Target, the signal peptide protein from Rhodopirellula maiorica: MLFSLTCVACVFAYTAQSNELTDASKVPRYTTSAIGKELLQTLDIAFSLRLAEYKEGRAGVEHAIRLNTKLYQEQIGAADGKSRRLVAENYLKRAKEIETIAKINLDNGTGTSQELFEAKAGRLSATLELAKF

Starting antibody Fv, numbered sequentially along each chain: VH: QVQLVQSGAEVKKPGSSVKVSCKAFGGTSIIPSISWVRQAPGQGLEWMGRINTDNGKTNYAQKFQGRVTLIADKSTNTAYMELSSLRSEDTAVYYCAGLPGSSSFYGGMIWGQGTMVTVSS VL: DIQMTQSPSSLSASVGDRVTITCRASQGIYRRLAWYQQKPEKAPKSLIYAADRLVSGVPSRFSGSGSGTDFTLTISSLQPEDFATYYCQQYYSAVWTFGGGTKVEIK

Predicted starting complex, target first:
């Protein structure tokens, strides 16, 4: 009986590594309800799982872009003022990673120019968001 | 449902060139790139190169760099592979192959029927 | 270029046997690996993509596993139509490469 370890291990390693570092300057602070905090964690997990699938050549680009944007929208709306730049920086970092994968896929013949342009537009949009802070 | 149909068998002399065609049927522009793979008699599969059918960008295996030229003609849905300075060890079946656009990892690679190229004096 | 080392180069098996073929990449390729079946005088046929996903129409007795550098194709119960040569192929890099092939012969 085979199961994918990458989804589960990726989620656990990501969560454990964030907690283990304990660098408060690298962890955004949020002011929101308990349901709001659960939404943020749920979106973070959903994006991490989609990105892992995209990295592995098992998913397309559209859902990764959509989840990155949704995660950012909820995070920036809940972030305190001191955390907003860090939230925007992380948004750009994730968008850059998506664009890198889209370029790899174009170069290896498994992706299209349209998909790369979509990822590039996402990175440029995240760059503009960061410039607001 | 996309098919790749290749040109017919060729017999060539050493030192000459061969140009094999690969035409897509069952939809224009839905195979974003075409690879060329050859197989000498009794041997394994050997990837030669790939062309992006949208923008004409090519990637070649190092072994074939400088001898192979890939061309795509969007107006006719046809890709071409030209191999120059032929030698007897270039005797092989040449295949074109491609992944249909974003719709068909599920359906796998689409392969042409193969073109036998024989290089002999 | 990424080298793909496939083993064994040939094997003999009987109908009903479980067959395992391995493929090793010279560097990490994530799960960007495909498996093909080829019968004499025929074009190759796709079996597996993304290391472990069956191509539509491929029998469920075929399965793939692995990630990174080490990959396996398994046929759980060999059938008469499965006597063929099998190839792995990486599509992580711009330059694709095939393994050397594994010929599965009737014992």
């Amino acid at each position: 009986m085979l199961f994918s370890l990458t989804c589960v291990a990726c989620v656990f390693a990501y969560t454990a590594q964030s907690n283990e570092l304990t660098d408060a300057s690298k962890v955004p602070r949020y002011t929101t309800s308990a349901i709001g905090k659960e939404l943020l964690q749920t979106l973070d997990i959903a994006f991490s799982l989609r990105l892992a699938e995209y990295k592995e050549g098992r998913a397309g680009v559209e859902h990764a872009i959509r989840l990155n944007t949704k995660l950012y929208q909820e995070q920036i709306g809940a972030a305190d003022g001191k955390s907003r730049r860090l939230v925007a920086e992380n948004y750009l970092k994730r968008a850059k990673e998506i664009e890198t994968i889209a370029k790899i896929n174009l170069d290896n013949g498994t992706g299209t120019s349209q998909e790369l342009f979509e990822a590039k537009a996402g990175r440029l949009s995240a760059t503009l968001e960061l410039a607001k802070f | 449902q996309v098919q790749l149909v290749q040109s017919g068998a060729e017999v060539k002399k050493p030192g000459s060139s061969v140009k094999v065609s690969c035409k897509a049927f069952g939809g224009t522009s839905i195979i974003p790139s075409i690879s060329w793979v050859r197989q000498a008699p009794g041997q394994g599969l050997e990837w030669m190169g790939r062309i992006n059918t949208d923008n004409g960008k090519t990637n070649y295996a190092q072994k074939f760099q400088g001898r192979v030229t890939l061309i795509a003609d969007k107006s006719t849905n046809t890709a071409y592979m030209e191999l120059s300075s032929l030698r007897s060890e270039d005797t092989a079946v040449y295949y074109c192959a491609g992944l249909p656009g974003s719709s068909s990892f599920y359906g796998g690679m689409i392969w042409g029927q193969g073109t036998m190229v024989t290089v002999s004096s | 270029d990424i080298q793909m080392t496939q083993s064994p180069s040939s094997l003999s098996a009987s109908v009903g046997d479980r067959v395992t073929i391995t493929c090793r990449a010279s560097q990490g390729i994530y799960r960007r690996l495909a498996w093909y079946q080829q019968k004499p005088e025929k074009a190759p046929k796709s079996l597996i993509y993304a290391a472990d996903r069956l191509v539509s129409g491929v029998p469920s007795r075929f399965s793939g596993s692995g990630s990174g550098t080490d990959f396996t194709l398994t046929i759980s119960s060999l059938q008469p139509e499965d006597f063929a040569t099998y190839y792995c192929q990486q599509y992580y890099s711009a330059v694709w490469t095939f393994g050397g092939g594994t010929k599965v012969e009737i014992k």

All structures and outcomes here are model predictions, untested by experiment.

## Trial 1: VL 32 and 92

Problem: In CDR-L1, VL Arg32 hydrogen-bonds to target Asn105 and the backbone of Tyr54 and Lys55. In CDR-L3, the VL Tyr92 backbone bonds to target Asn108. What happens with VL p.Arg32Pro and p.Tyr92Phe?

Solution: The variant underperforms the starting design in silico and cannot be placed reliably on the target. Proline lacks arginine's charge and hydrogen-bond donors and constrains the loop, making it the likelier cause.

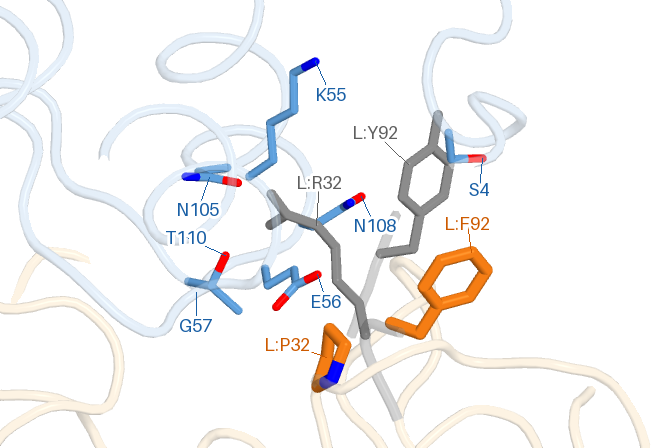
VL p.Arg32Pro and p.Tyr92Phe with target Lys55, Asn105 and Asn108; old side chains are gray, new ones orange and target residues blue. Throughout, dashed lines are the polar contacts of just the one model drawn; a bond that most other predictions lack is treated as absent in the text.

## Trial 2: VH 32, VL 31 and 91

Problem: VH Pro32 (CDR-H1) rests against target Thr112. VL Arg31 (CDR-L1) forms a salt bridge and backbone hydrogen bond with target Glu56, close to the like-charged Arg58. VL Tyr91 (CDR-L3) contacts target Thr110 and bonds through its backbone to Asn108. How do VH p.Pro32Asp, VL p.Arg31Lys and VL p.Tyr91Ile fare?

Solution: Together they underperform in silico. VH Asp32 and VL Ile91 keep their threonine contacts, but the bond to target Asn108 goes. VL Lys31 loses target Glu56 while staying near Arg58, plausibly keeping the repulsion without the compensating attraction.

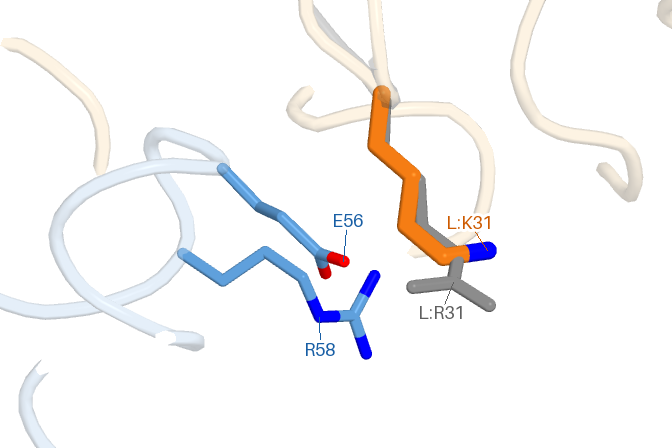
VL p.Arg31Lys with target Glu56 and Arg58, the old binder overlaid on the new pose.

## Trial 3: VH 33 and 50

Problem: VH Ser33 (CDR-H1) grazes target Gly109. VH Arg50 (CDR-H2) bonds to the target Asp107 backbone and lies against Asn108 and Gly109. What follows from VH p.Ser33Thr and p.Arg50Glu?

Solution: This pair underperforms in silico by a wide margin, with no dependable pose. Glutamate cannot donate hydrogen bonds to backbone carbonyls and may be repelled by target Asp107.

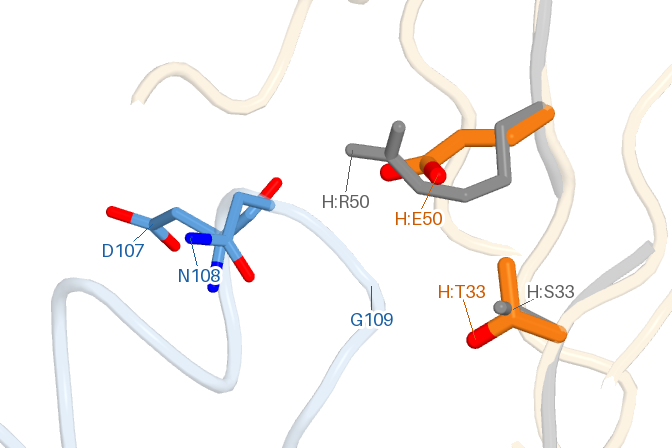
VH p.Arg50Glu and p.Ser33Thr, overlaid on the earlier pose, with target Asp107, Asn108 and Gly109.

## Trial 4: VH 99 and VL 31

Problem: VH Leu99 (CDR-H3) brushes target Gly109 and Thr110, while VL Arg31 pairs with target Glu56 beside Arg58. What do VH p.Leu99Ile and VL p.Arg31Ser do?

Solution: The variant outperforms the start in silico and becomes the running best. VH Ile99 remains peripheral. VL Ser31 keeps the backbone bond to target Glu56 and replaces the salt bridge with a hydrogen bond. Removing a positive charge beside target Arg58 may help, though neither mutation is tried alone.

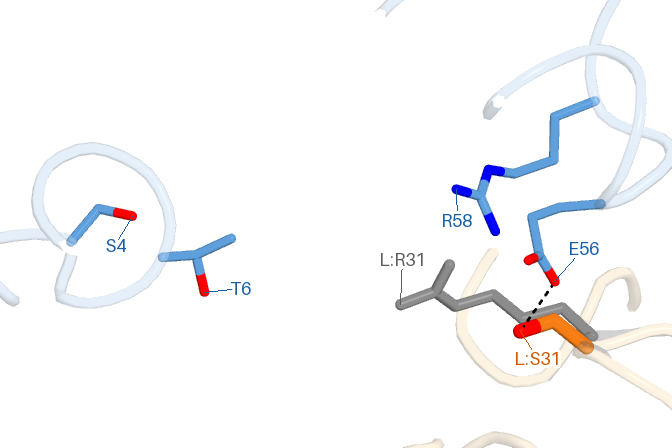
VL p.Arg31Ser with target Glu56 and Arg58.

## Trial 5: VH 50 and VL 94

Problem: VH Arg50 bonds to the target Asp107 backbone, and VL Ala94 (CDR-L3) lightly touches Asp107 and Asn108. How does the design respond to VH p.Arg50Asn and VL p.Ala94Asp?

Solution: It underperforms the running best in silico. VH Asn50 bonds to the target Asn108 backbone instead, and VH Asn59 picks up the Asp107 backbone, but VH Lys57 loses its salt bridge to Asp107. Removing a positive charge and adding a negative one probably suits this acidic spot poorly.

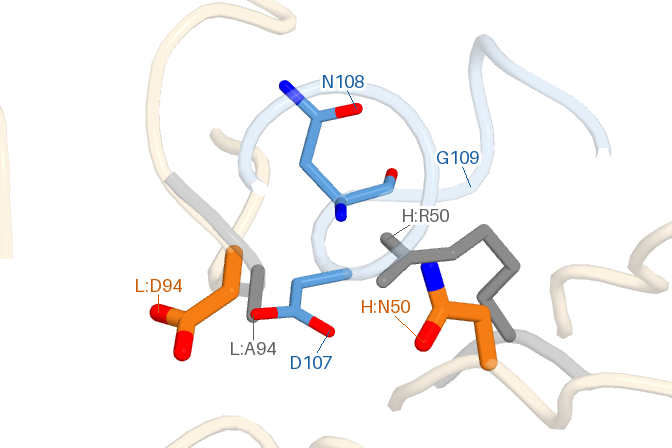
VH p.Arg50Asn and VL p.Ala94Asp with target Asp107, Asn108 and Gly109.

## Trial 6: VH 32 and 50, VL 91

Problem: VH Pro32 meets target Thr112, VH Arg50 spans target Asp107 to Gly109, and VL Tyr91 engages target Asn108 and Thr110. What comes of VH p.Pro32Met, VH p.Arg50Lys and VL p.Tyr91Thr?

Solution: In silico the trio underperforms badly, and no credible pose emerges. Lysine preserves the charge but lacks arginine's flat, multi-donor tip. That may matter here, though the other mutations could be responsible.

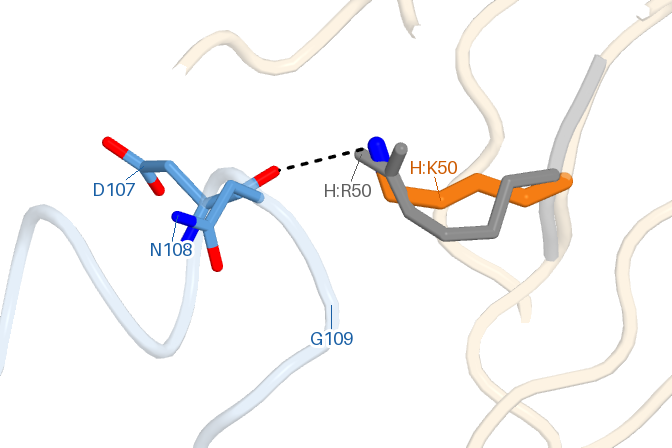
VH p.Arg50Lys with target Asp107, Asn108 and Gly109.

## Trial 7: VL 92 and 96

Problem: In CDR-L3, the VL Tyr92 backbone bonds to target Asn108, and VL Trp96 bonds to that residue's backbone. What is the effect of VL p.Tyr92Phe and p.Trp96Tyr?

Solution: These aromatic swaps underperform in silico. Both hydrogen bonds survive, so the contacts do not explain the result.

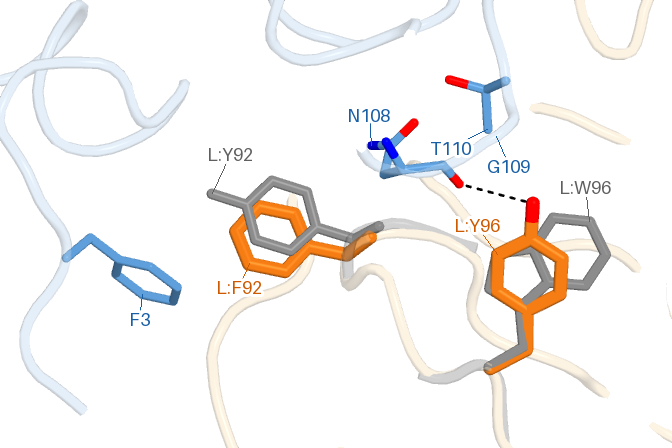
VL p.Trp96Tyr and p.Tyr92Phe with target Asn108, Gly109 and Thr110, the old binder overlaid on the new pose.

## Trial 8: VH 105 and 107

Problem: In CDR-H3, VH Phe105 now only skims target Gly57 and Thr110, and VH Gly107 has no stable contact. Where do VH p.Phe105Tyr and p.Gly107Lys lead?

Solution: They outperform the running best in silico and are carried forward. VH Tyr105 settles against target Arg58, Ala59 and Gly60, where its hydroxyl may suit the loop's backbone. VH Tyr106 gains target Thr110, and VH Arg50 bonds to the target Asn108 backbone. VH Lys107 makes no lasting contact, but could contribute by reshaping CDR-H3.

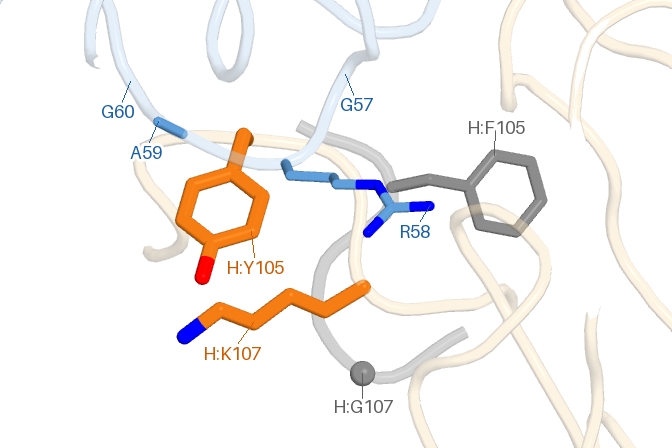
VH p.Phe105Tyr and p.Gly107Lys with target Gly57 to Gly60, the old binder overlaid on the new pose.

## Trial 9: VH 104 and 105

Problem: VH Ser104 (CDR-H3) grazes target Gly60 and Glu62, and VH Tyr105 covers target Arg58 to Gly60. How do VH p.Ser104Thr and p.Tyr105Met compare?

Solution: The variant is about level in silico, and the running best stays. VH Thr104 loses touch, and VH Met105 retains only target Ala59. VH Arg50 drops its bond to target Asn108, while VL Arg53 gains one to the target Arg58 backbone, perhaps compensating. Tyrosine appears replaceable in this setting.

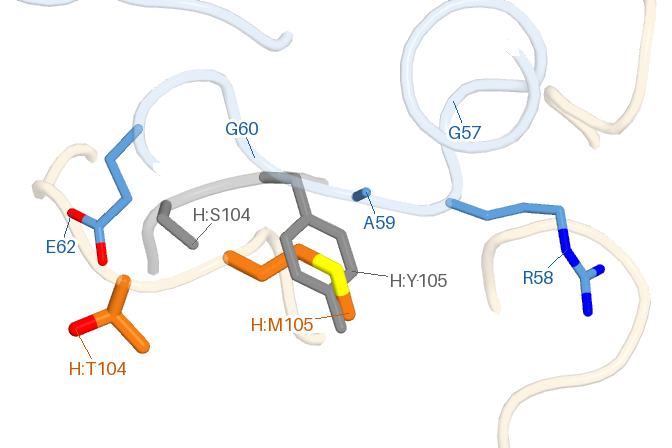
VH p.Tyr105Met and p.Ser104Thr with target Arg58, Ala59, Gly60 and Glu62.

## Trial 10: VH 33 and VL 53

Problem: VH Ser33 now bonds to the target Gly109 backbone. VL Arg53 (CDR-L2) lies against target Arg58 despite their like charges. What results from VH p.Ser33Gln and VL p.Arg53Trp?

Solution: The combination underperforms in silico. VH Gln33 reaches the backbone of target Leu106 and Gly111, and VL Trp53 lies against target Arg58 without the repulsion. Yet VH Arg50 loses its bond to target Asn108 and VH Tyr105 leaves target Arg58, suggesting that the bulkier residues disturb the fit.

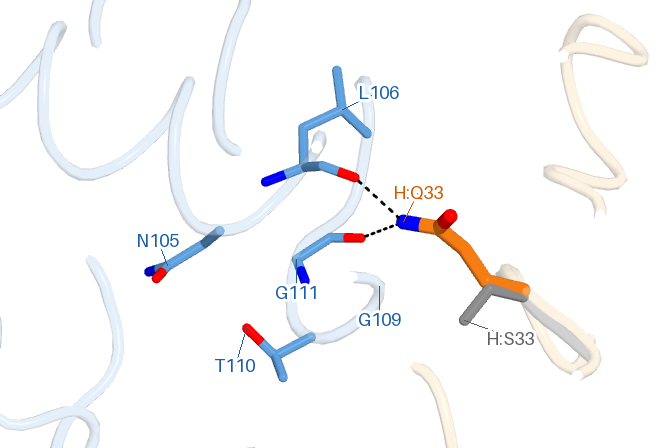
VH p.Ser33Gln with target Leu106, Gly109 and Gly111, the old binder overlaid on the new pose.

## Trial 11: VH 33 and VL 32

Problem: VH Ser33 bonds to target Gly109. VL Arg32 bonds to target Tyr54, Lys55 and Asn105 and rests against Glu56 and Gly57. What changes with VH p.Ser33Asp and VL p.Arg32His?

Solution: The design underperforms sharply in silico. Both positions lose their hydrogen bonds, leaving VH Asp33 against target Gly109 and VL His32 against target Glu56. Aspartate is a poor partner for backbone carbonyls, and the shorter, mostly neutral histidine probably complements Glu56 less well.

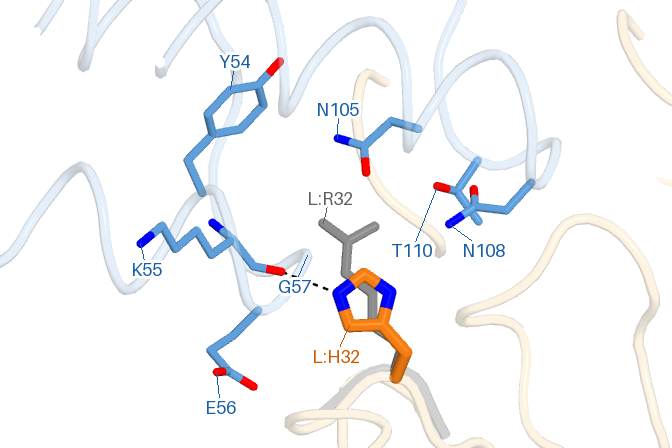
VL p.Arg32His with target Tyr54, Lys55, Glu56 and Asn105.

## Trial 12: VH 105 and VL 50

Problem: VH Tyr105 lies along target Arg58 to Gly60, and VL Ala50 (CDR-L2) also contacts Arg58. How do VH p.Tyr105Phe and VL p.Ala50Asp turn out?

Solution: They underperform in silico. VH Phe105 has no stable contact, and VH Tyr106 loses target Thr110. VL Asp50 only brushes target Gly57 and Arg58, so it may pay for burying a charge without earning a salt bridge.

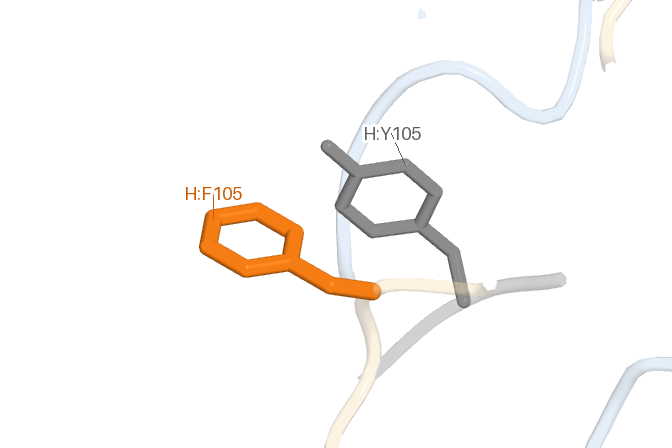
VH p.Tyr105Phe, the old binder overlaid on the new pose, with no target residue near enough to draw.

## Trial 13: VH 53 and 59, VL 93

Problem: In CDR-H2, VH Thr53 has no steady contact and VH Asn59 grazes target Asp107. VL Ser93 (CDR-L3) skims target Asn108. What do VH p.Thr53Pro, VH p.Asn59His and VL p.Ser93His bring?

Solution: This set outperforms in silico and becomes the running best. The contacts offer no explanation: these positions stay peripheral, and VH Arg50 even loses its bond to target Asn108. Proline might stiffen CDR-H2, but no single mutation can be credited.

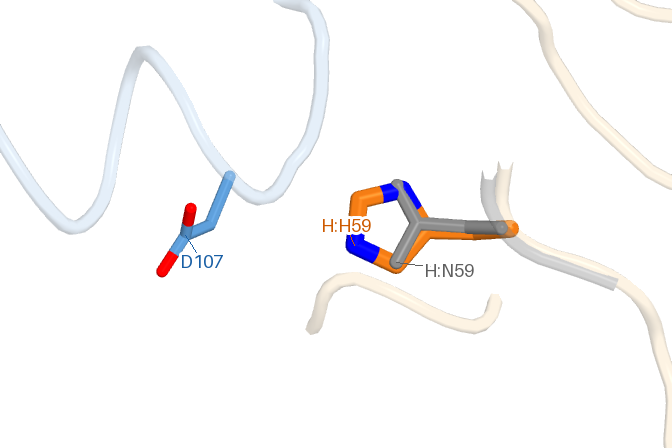
VH p.Asn59His with target Asp107.

## Trial 14: VL 30 and 32

Problem: VL Tyr30 (CDR-L1) rests on target Glu56, as does VL Arg32, which also bonds to target Tyr54, Lys55 and Asn105. What happens with VL p.Tyr30Leu and p.Arg32Lys?

Solution: The pair roughly matches the running best in silico and is not kept. VL Leu30 shifts to target Lys55. VL Lys32 loses the hydrogen bonds but still touches target Glu56. Given the proline and histidine results, a long positive side chain may matter more here than those particular bonds.

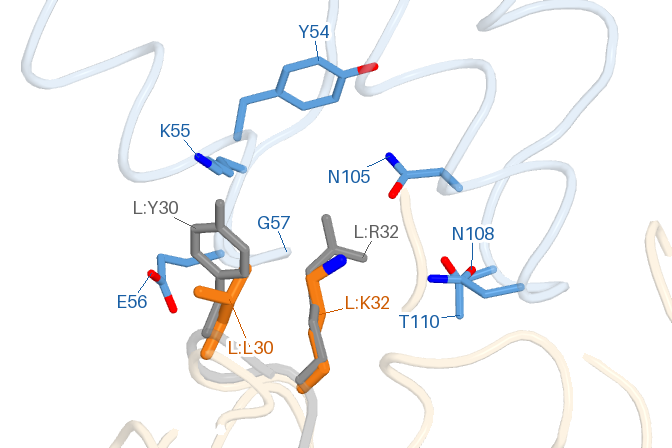
VL p.Arg32Lys and p.Tyr30Leu with target Lys55, Glu56 and Asn105.

## Trial 15: VH 33 and 100

Problem: VH Ser33 touches target Gly109 and bonds to its backbone, while VH Pro100 (CDR-H3) makes no lasting contact. How do VH p.Ser33Asn and p.Pro100Asn perform?

Solution: In silico, they underperform. VH Asn33 preserves serine's contacts and VH Asn100 adds none, but VH Pro32 loses target Thr112. Extra bulk may nudge CDR-H1, or removing proline may loosen CDR-H3.

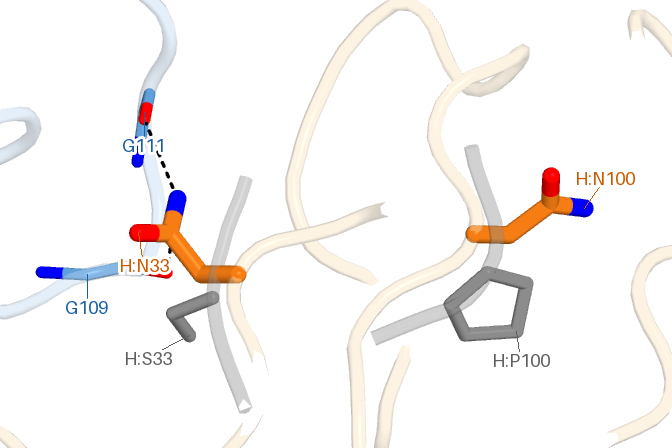
VH p.Ser33Asn and p.Pro100Asn with target Gly109 and Gly111.

## Trial 16: VH 99 and VL 30

Problem: VH Ile99 brushes target Gly109 and Thr110, and VL Tyr30 rests on target Glu56. What follows from VH p.Ile99Thr and VL p.Tyr30Ser?

Solution: The variant underperforms in silico. VL Ser30 trades packing for a hydrogen bond to target Glu56, and VH Thr99 grazes only target Gly109. Since leucine is tolerated at VL 30, lost nonpolar bulk at either position is a plausible cause.

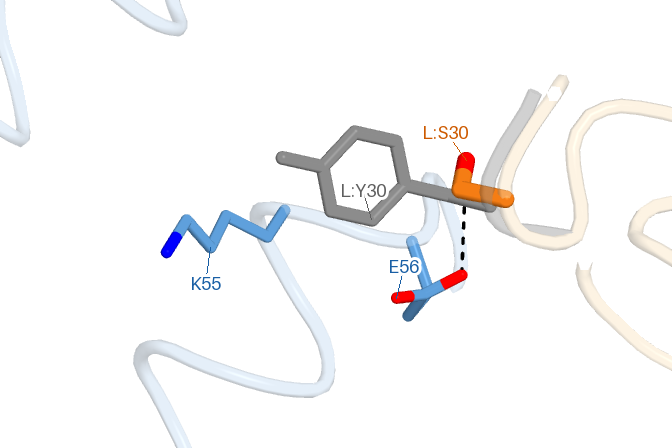
VL p.Tyr30Ser with target Lys55 and Glu56.

## What the predictions favor

The overall best comes from trial 13: VH: QVQLVQSGAEVKKPGSSVKVSCKAFGGTSIIPSISWVRQAPGQGLEWMGRINPDNGKTHYAQKFQGRVTLIADKSTNTAYMELSSLRSEDTAVYYCAGIPGSSSYYKGMIWGQGTMVTVSS VL: DIQMTQSPSSLSASVGDRVTITCRASQGIYSRLAWYQQKPEKAPKSLIYAADRLVSGVPSRFSGSGSGTDFTLTISSLQPEDFATYYCQQYYHAVWTFGGGTKVEIK

It carries VH p.Thr53Pro, p.Asn59His, p.Leu99Ile, p.Phe105Tyr and p.Gly107Lys, plus VL p.Arg31Ser and p.Ser93His. It far outperforms the start in silico, with moderate confidence in its predicted interface.

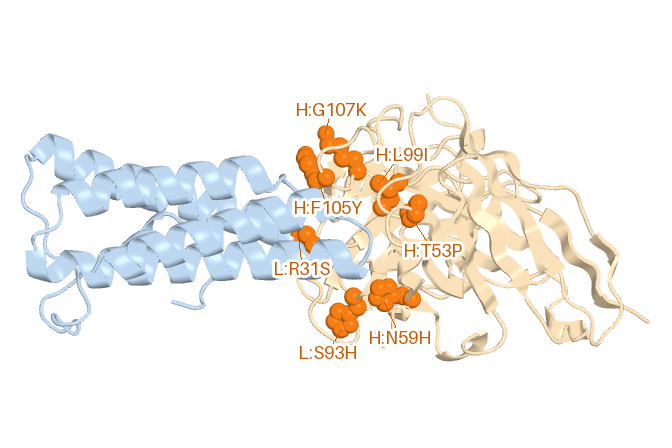
The final complex, target pale blue and binder pale orange, with side chains that differ from the start as orange spheres.

Because mutations come in groups, preferences at single positions are inferences. Along target Asp107 to Thr112, the predictions favor hydrogen bonds to the backbone from VH Arg50, a small VH Ser33 and VL Trp96. VH Lys57 pairs with target Asp107, the VL Tyr91 and Tyr92 backbones hold target Asn108, and VH Pro32, VH Tyr106 and VL Tyr91 cover target Thr110.

Along target Glu53 to Gly60, they favor a bulky residue at VL 30, a small neutral polar one at VL 31, a long positive one at VL 32, and tyrosine or methionine at VH 105. VL Ala50 lies against target Arg58, while VL Asp52 and VL Arg53 form salt bridges with target Arg58 and Glu53, respectively.

The predictions argue against replacing VH Arg50, enlarging VH Ser33, shrinking VL Tyr91, removing the charge at VL 32, or adding acidic side chains near target Asp107 to Gly109.